# Minibinder substitutions against an actinomycete cyclophilin-like domain

The binding site on this cyclophilin-like domain-containing protein from Actinomycetes posed a mixed chemical problem. Aromatic rings lay beside acidic side chains and exposed loop backbone, so a binder had to cover nonpolar surface without stranding the polar groups around it.

Target sequence: MDDTVIGTIIRFTAASGPTIDVTLDEDNPAVRDLLTMLPLTLTFEDFNGVEKIAYPPREIQTAGAPPSSAGPGDLAIYVPWGDIAFFYEGTRGAPSADIVHLGVFAATLDQLEALEDGEVTVAVVE

Starting 63-residue minibinder: NKFPIEAVIPRLYYVKERFIEKFPELSGKELEEKLRPELREMLEKYSKGNEEEIEKVIEEVLQ

Predicted structure:
């Protein structure tokens, strides 16, 4: 069976219709655990105008994943809170064990704001 | 969700950095006056800390 992670696209679909596609560009334990949980339903909120965050139904396993940094265009986990975050504003900080990279995305502010209105479904794009 | 206050602290420094980036003209006491309510809001929303712990963390971050 094909066990390819890199290049897999996961789609976040807002209740109102807009979507954001995230390309998985790293093969790490957190990405693999996330894939085992899909499809998911998530609810997003804004964090300080720099991230859209959601809490998965259980914590994604991050043990063994390398430290990372996150900036606009990155989907990542903030390990201490266990949330999945779309980073969309601000500057990229130094790599930290608190940040685990999941993938990359491109989205307009309208697409990101749509994540906050209702339940978002997340699934692999086949 | 609310978290132990030590898990919120790193995100407060991220909030401070973004605030300074957005308002580069603010400094000193003016910066403190504008940033303080932002930090308090975050700590009240996301931390399990009591009022004393929250005030102590705010003062540390504002240093």
């Amino acid at each position: 069976m094909d066990d390819t992670v890199i290049g897999t696209i996961i789609r976040f679909t807002a209740a109102s219709g807009p979507t954001i596609d995230v390309t998985l560009d790293e093969d790490n334990p957190a990405v693999r655990d996330l894939l085992t949980m899909l499809p998911l339903t998530l609810t997003f909120e804004d964090f300080n105008g720099v991230e859209k965050i959601a809490y998965p139904p259980r914590e994604i396993q991050t043990a063994g994943a390398p430290p990372s940094s996150a900036g606009p265009g990155d989907l990542a986990i903030y390990v201490p809170w266990g949330d999945i975050a779309f980073f969309y504003e601000g500057t990229r900080g130094a790599p930290s064990a608190d940040i685990v990279h999941l993938g990359v995305f491109a989205a307009t502010l309208d697409q990101l704001e749509a994540l906050e209105d209702g339940e978002v479904t997340v699934a692999v794009v086949e | 969700n609310k978290f132990p206050i030590e898990a919120v602290i790193p995100r407060l420094y991220y909030v401070k950095e973004r605030f300074i980036e957005k308002f580069p003209e603010l400094s000193g006491k003016e910066l403190e006056e504008k940033l303080r309510p932002e930090l308090r809001e975050m700590l009240e929303k996301y931390s399990k800390g009591n009022e004393e712990e929250i005030e102590k963390v705010i003062e540390e971050v504002l240093q």

All structures and binding changes described here were computational predictions, not observations. Each mutant was compared with the parent sequence, meaning the best design up to that point.

## 1. F3Y

F3Y was predicted to be deleterious and was not kept. In the binder's N-terminal loop, F3 had rested against target Y55 and W81. Tyrosine added only a hydroxyl, but the mutant could not be placed reliably on the target, so the structural cause remained unclear.

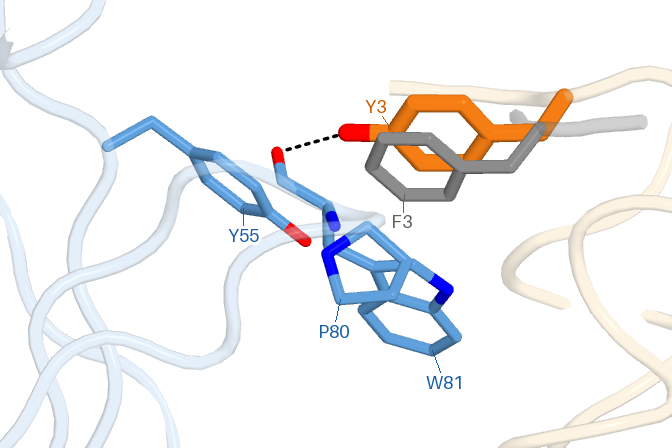
Binder F3Y, with the old side chain in gray, the new one in orange, and target Y55, P80 and W81 in blue. Each close-up shows one of several predicted models, with close polar atoms joined by dashes; the text follows the consensus of the predictions, so the two can differ.

## 2. R18N

R18N, in helix 1, was predicted to be strongly beneficial and entered the parent sequence. Arginine had lain against target G49 and V50, hydrogen bonding to the G49 backbone. Asparagine instead touched target G90 and bonded to the backbone of target T91, as binder Y14 now did too. The short amide probably suited this loop's exposed peptide groups and let the helix settle against them.

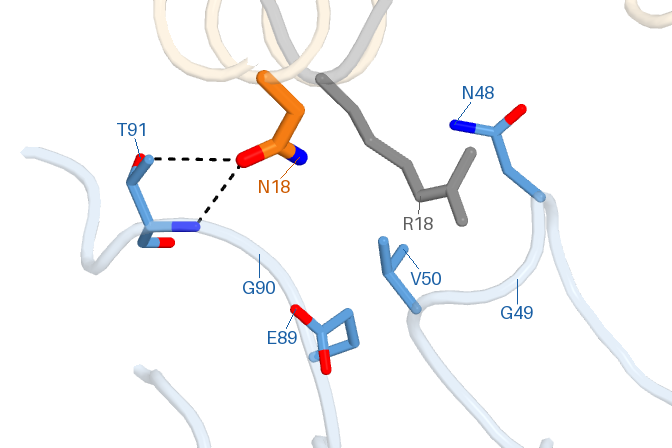
Binder R18N with target G49, V50, G90 and T91.

## 3. R11W

A strongly deleterious effect was predicted for R11W, and arginine stayed. From helix 1, R11 had packed against target F47, Y78 and W81 while forming salt bridges with target E51 and D83. The mutant gave no dependable binding geometry, plausibly because a bulky, uncharged indole could not reach between the rings and pair with the acids.

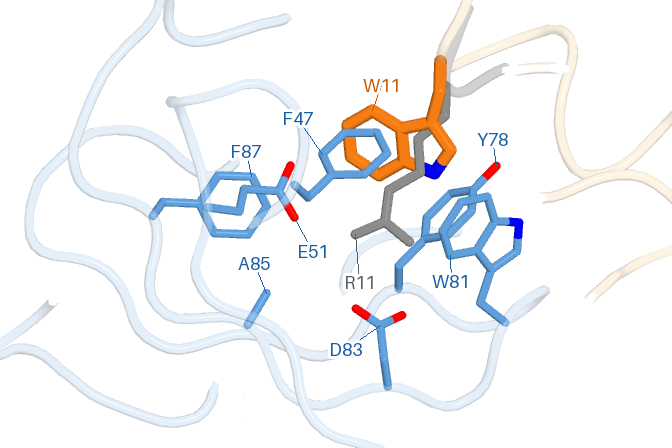
Binder R11W among target F47, E51, Y78, W81 and D83.

## 4. E17Q

E17Q was predicted to be neutral, leaving the parent sequence unchanged. Binder E17, in helix 1, had only grazed target T91 and G93. Glutamine packed against T91, and binder E21 gained a hydrogen bond to the same residue, but these peripheral adjustments brought no evident advantage.

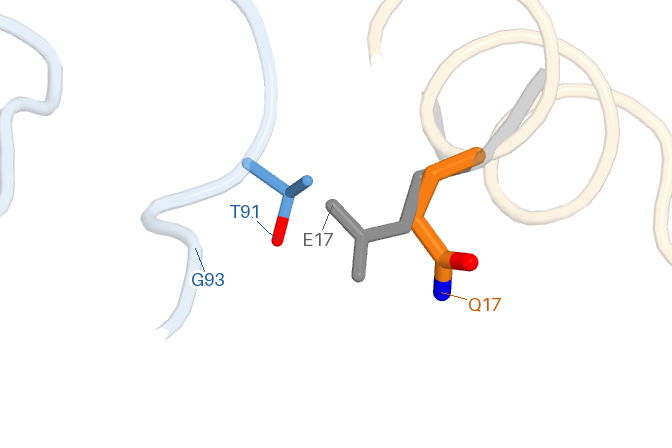
Binder E17Q near target T91 and G93.

## 5. P10L

The prediction for P10L was strongly deleterious, so proline remained in helix 1. Leucine preserved the contact with target Y78 and also reached target D98. However, hydrogen bonds were lost from binder Y14 to the target T91 backbone and from binder Y46 to target E45. The larger side chain may have shifted the binder on the site.

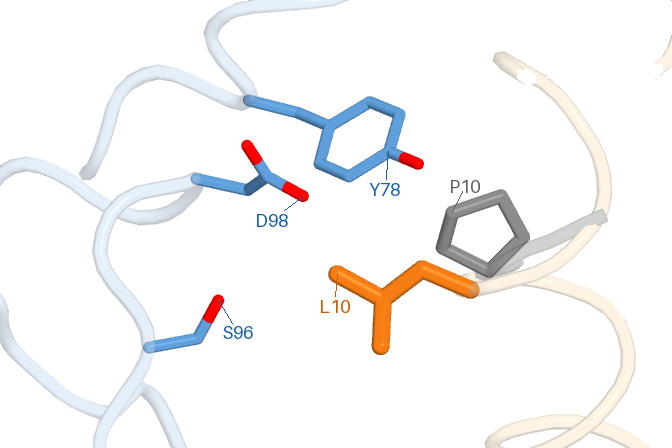
Binder P10L beside target Y78, S96 and D98.

## 6. P10W and R11F

Together, P10W and R11F were predicted to be strongly deleterious, and neither was retained. Binder P10 had touched target Y78, and R11 had engaged the target's aromatic cluster and both neighboring acids. No reliable complex emerged for the mutant. Added bulk and lost charge were both plausible causes, which this pairing could not separate.

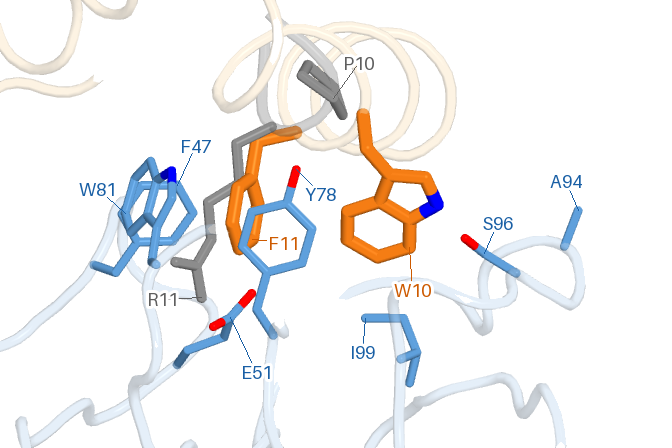
Binder P10W and R11F with target F47, E51, Y78, W81 and I99.

## 7. F3H

F3H was predicted to be beneficial and was carried forward. Like phenylalanine, histidine packed against target Y55 and W81, but it also hydrogen bonded to Y55. A compact ring with polar nitrogens seemed to suit this spot well enough to outweigh a lost contact between binder N18 and target G90.

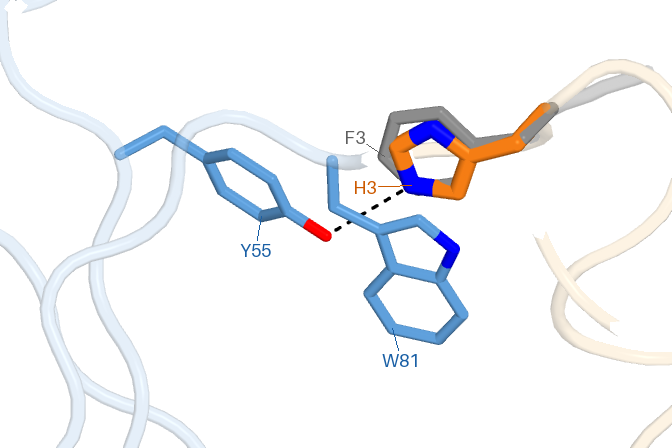
Binder F3H beside target Y55 and W81.

## 8. R11K and Y46T

The combination of R11K and Y46T was neutral in the prediction and was not adopted. Lysine kept arginine's aromatic contacts and the salt bridge to target E51, but not that to D83. In helix 2, threonine still touched target W81 but lacked tyrosine's contact with target F47 and bond to target E45. Binder N18 regained its contact with target G90. Another long cation thus appeared tolerable at position 11, although the two substitutions could have offset each other.

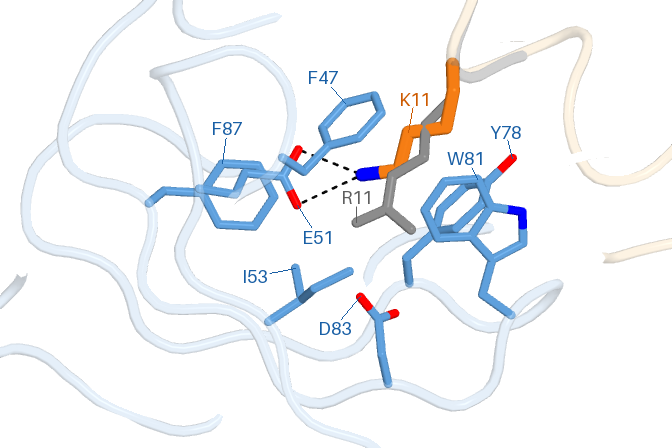
Binder R11K among target F47, E51, Y78, W81 and D83.

## 9. H3M

H3M was predicted to be strongly deleterious and was dropped. Methionine touched target W81 but lost both the packing and the hydrogen bond that histidine had made with target Y55. The bond from binder Y14 to the target T91 backbone also disappeared. A flexible chain was apparently a poor replacement for a flat ring spanning two aromatics.

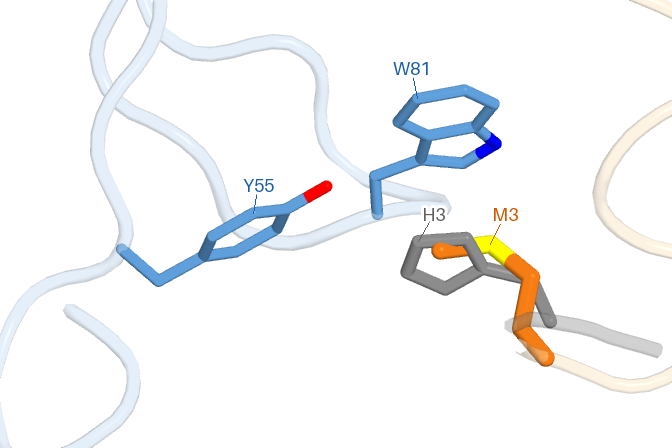
Binder H3M with target Y55 and W81.

## 10. Y46F

Y46F came out as strongly deleterious in the prediction, so the parent sequence kept tyrosine. Phenylalanine still packed against target F47 and W81, but without a hydroxyl it could not bond to target E45. A wholly nonpolar ring may have been unfavorable beside this acidic edge.

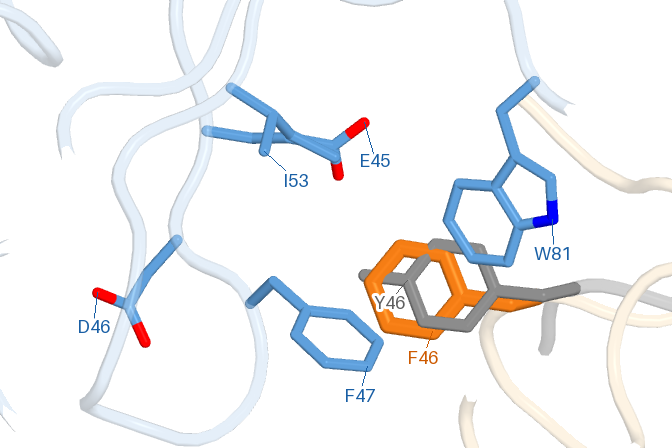
Binder Y46F near target E45, F47 and W81.

## 11. N18A

N18A was predicted to be strongly deleterious, and asparagine stayed. Alanine only brushed target V50 and G90 and could not reproduce the bond to the target T91 backbone. Binder Y14 lost its own bond there while gaining contact with target I99, and binder H3 no longer packed against target Y55. The amide therefore seemed to support contacts beyond its own.

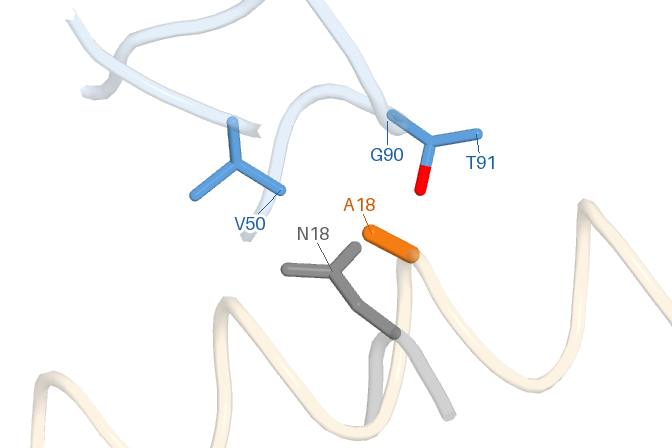
Binder N18A with target V50, G90 and T91.

## 12. H3V

For H3V, the predicted effect was strongly deleterious, and the parent sequence stood. The mutant had no trustworthy placement on the target. Short, branched valine presumably could not span target Y55 and W81 as histidine had, and its side chain could not hydrogen bond.

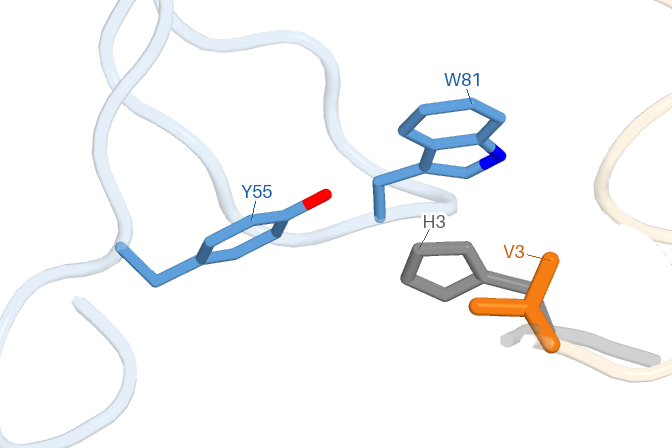
Binder H3V near target Y55 and W81.

## 13. H3I

H3I was also predicted to be strongly deleterious and was set aside. Where histidine had engaged target Y55 and W81, isoleucine left the binding geometry uncertain. Together with methionine and valine, it suggested that hydrophobicity alone was insufficient here.

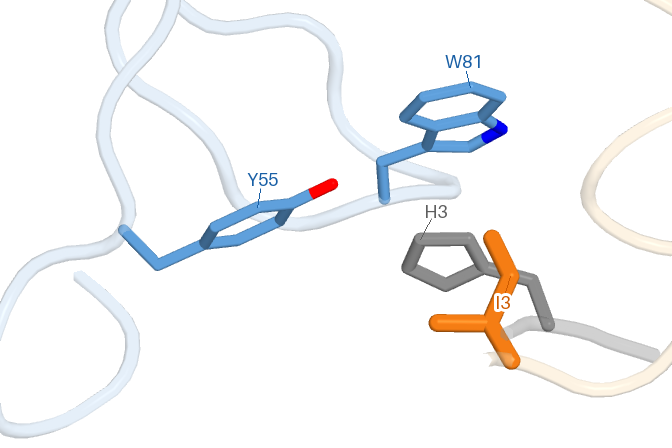
Binder H3I alongside target Y55 and W81.

## 14. V8S

A beneficial effect was predicted for V8S, which joined the parent sequence. Valine in helix 1 had simply rested against target W81, whereas serine kept that contact and added a hydrogen bond. Binder R11 also gained a backbone hydrogen bond to target Y78, and binder M42 reached W81. The smaller, polar side chain may have allowed a closer fit around the indole.

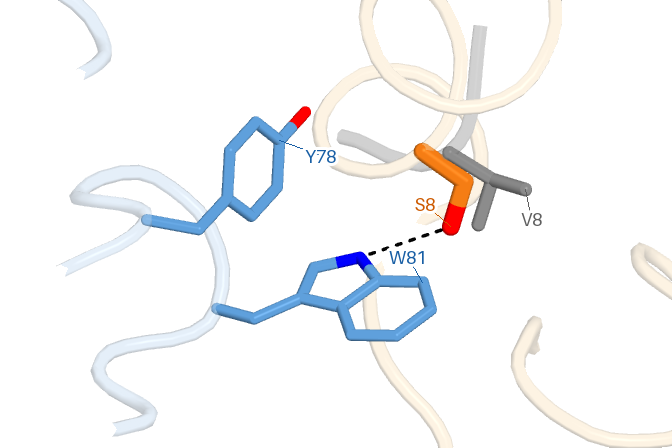
Binder V8S beside target Y78 and W81.

## 15. E21M and K45R

E21M with K45R was predicted to be neutral, and neither was carried forward. In helix 1, methionine replaced glutamate's hydrogen bond to target T91 with packing. In helix 2, arginine preserved lysine's salt bridge to target E45. Binder E17 and N18 gained hydrogen bonds to T91, while binder Y14 and E17 lost packing against it, so the exchanges may have roughly balanced.

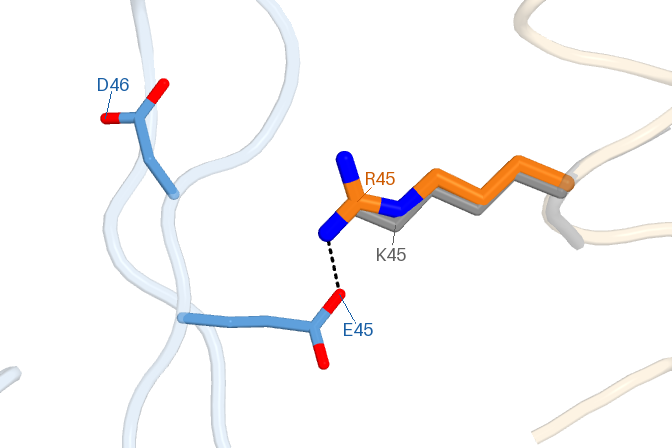
Binder K45R near target E45 and D46.

## 16. L12A and Y46H

L12A and Y46H were jointly predicted to be beneficial, and both entered the parent sequence. Position 12, in helix 1, made no consistent target contact before or after. Histidine at 46 kept the packing against target F47 and W81 without tyrosine's bond to target E45, so that bond was not indispensable. A polar ring may have suited the acidic surroundings where phenylalanine had not. Still, the contacts did not explain the gain, and neither substitution could be credited alone.

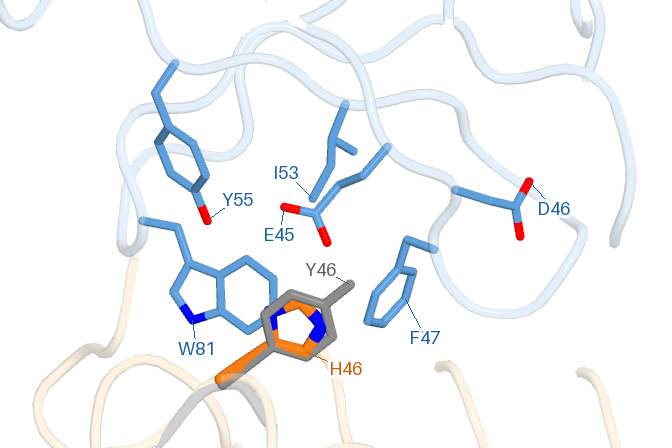
Binder Y46H with target E45, D46, F47 and W81.

## 17. R11F

On its own, R11F was predicted to be strongly deleterious and was rejected. Phenylalanine retained arginine's contacts with target F47, Y78 and W81, but merely lay against target E51. Both salt bridges and the backbone bond to Y78 vanished, and binder V15 lost contact with target F47. Aromatic packing apparently could not compensate for leaving the acids without a positive partner.

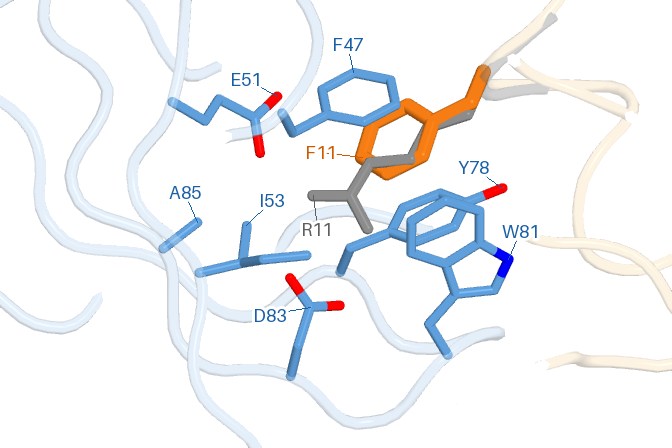
Binder R11F among target F47, E51, Y78, W81 and D83.

## 18. P37E

P37E was predicted to be neutral and was not kept. Neither residue at this helix 2 position made lasting contact with the target. Elsewhere, binder P10 reached target D98, binder E17 and N18 gained bonds to target T91, and binder Y14 lost packing there, with no apparent net effect.

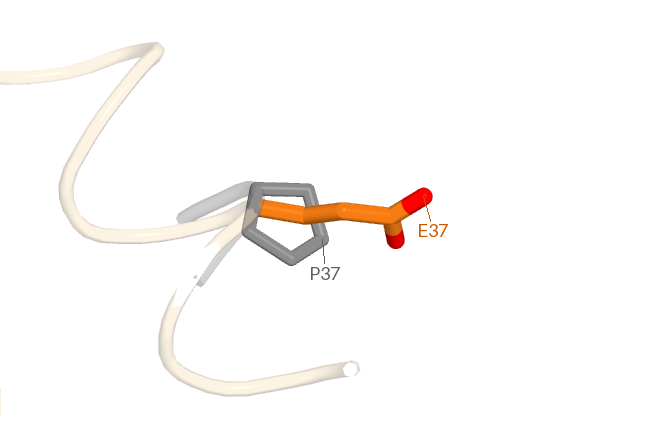
Binder P37E, with no target residue close enough to be drawn.

## The resulting design

The best design overall was mutant 16, which carried F3H, V8S, L12A, R18N and Y46H. It was predicted to bind far better than the starting sequence, with a confidently modelled interface.

Final sequence: NKHPIEASIPRAYYVKENFIEKFPELSGKELEEKLRPELREMLEKHSKGNEEEIEKVIEEVLQ

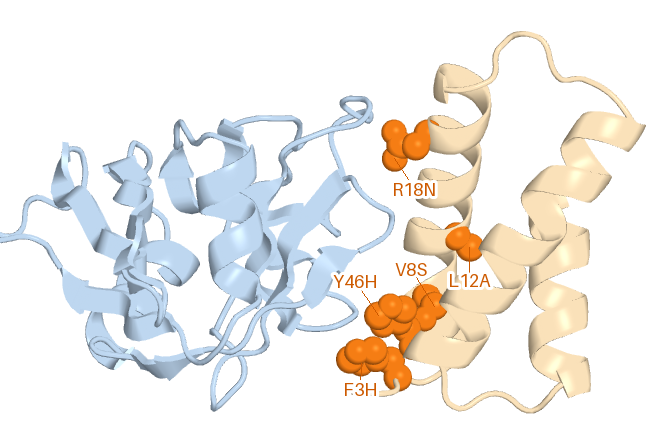
The final complex, with the target in pale blue, the binder in pale orange and side chains that differ from the start as orange spheres.

## What the predictions favored

At the center, the predictions favored a long cation at binder position 11, lying against target F47, Y78 and W81 and pairing with the adjacent acids. Arginine reached both E51 and D83, while lysine was tolerated in a double mutant. Around it, binder A7 supplied backbone hydrogen bonds, and V15 and M42 added nonpolar packing.

Compact polar side chains were favored at several surrounding positions: histidine at 3 against target Y55 and W81, serine at 8 against W81, and asparagine at 18, which joined binder Y14 in bonding to the target T91 backbone. Position 46 did well with a ring bearing a polar group, either tyrosine or, alongside L12A, histidine. Binder positions 17, 21 and 37 tolerated the substitutions tried, and either lysine or arginine at 45 paired with target E45.

The substitutions to avoid, by these predictions, were aromatics at binder position 11, leucine in place of P10, alanine or arginine at 18, phenylalanine at 46, and tyrosine or aliphatic side chains at 3.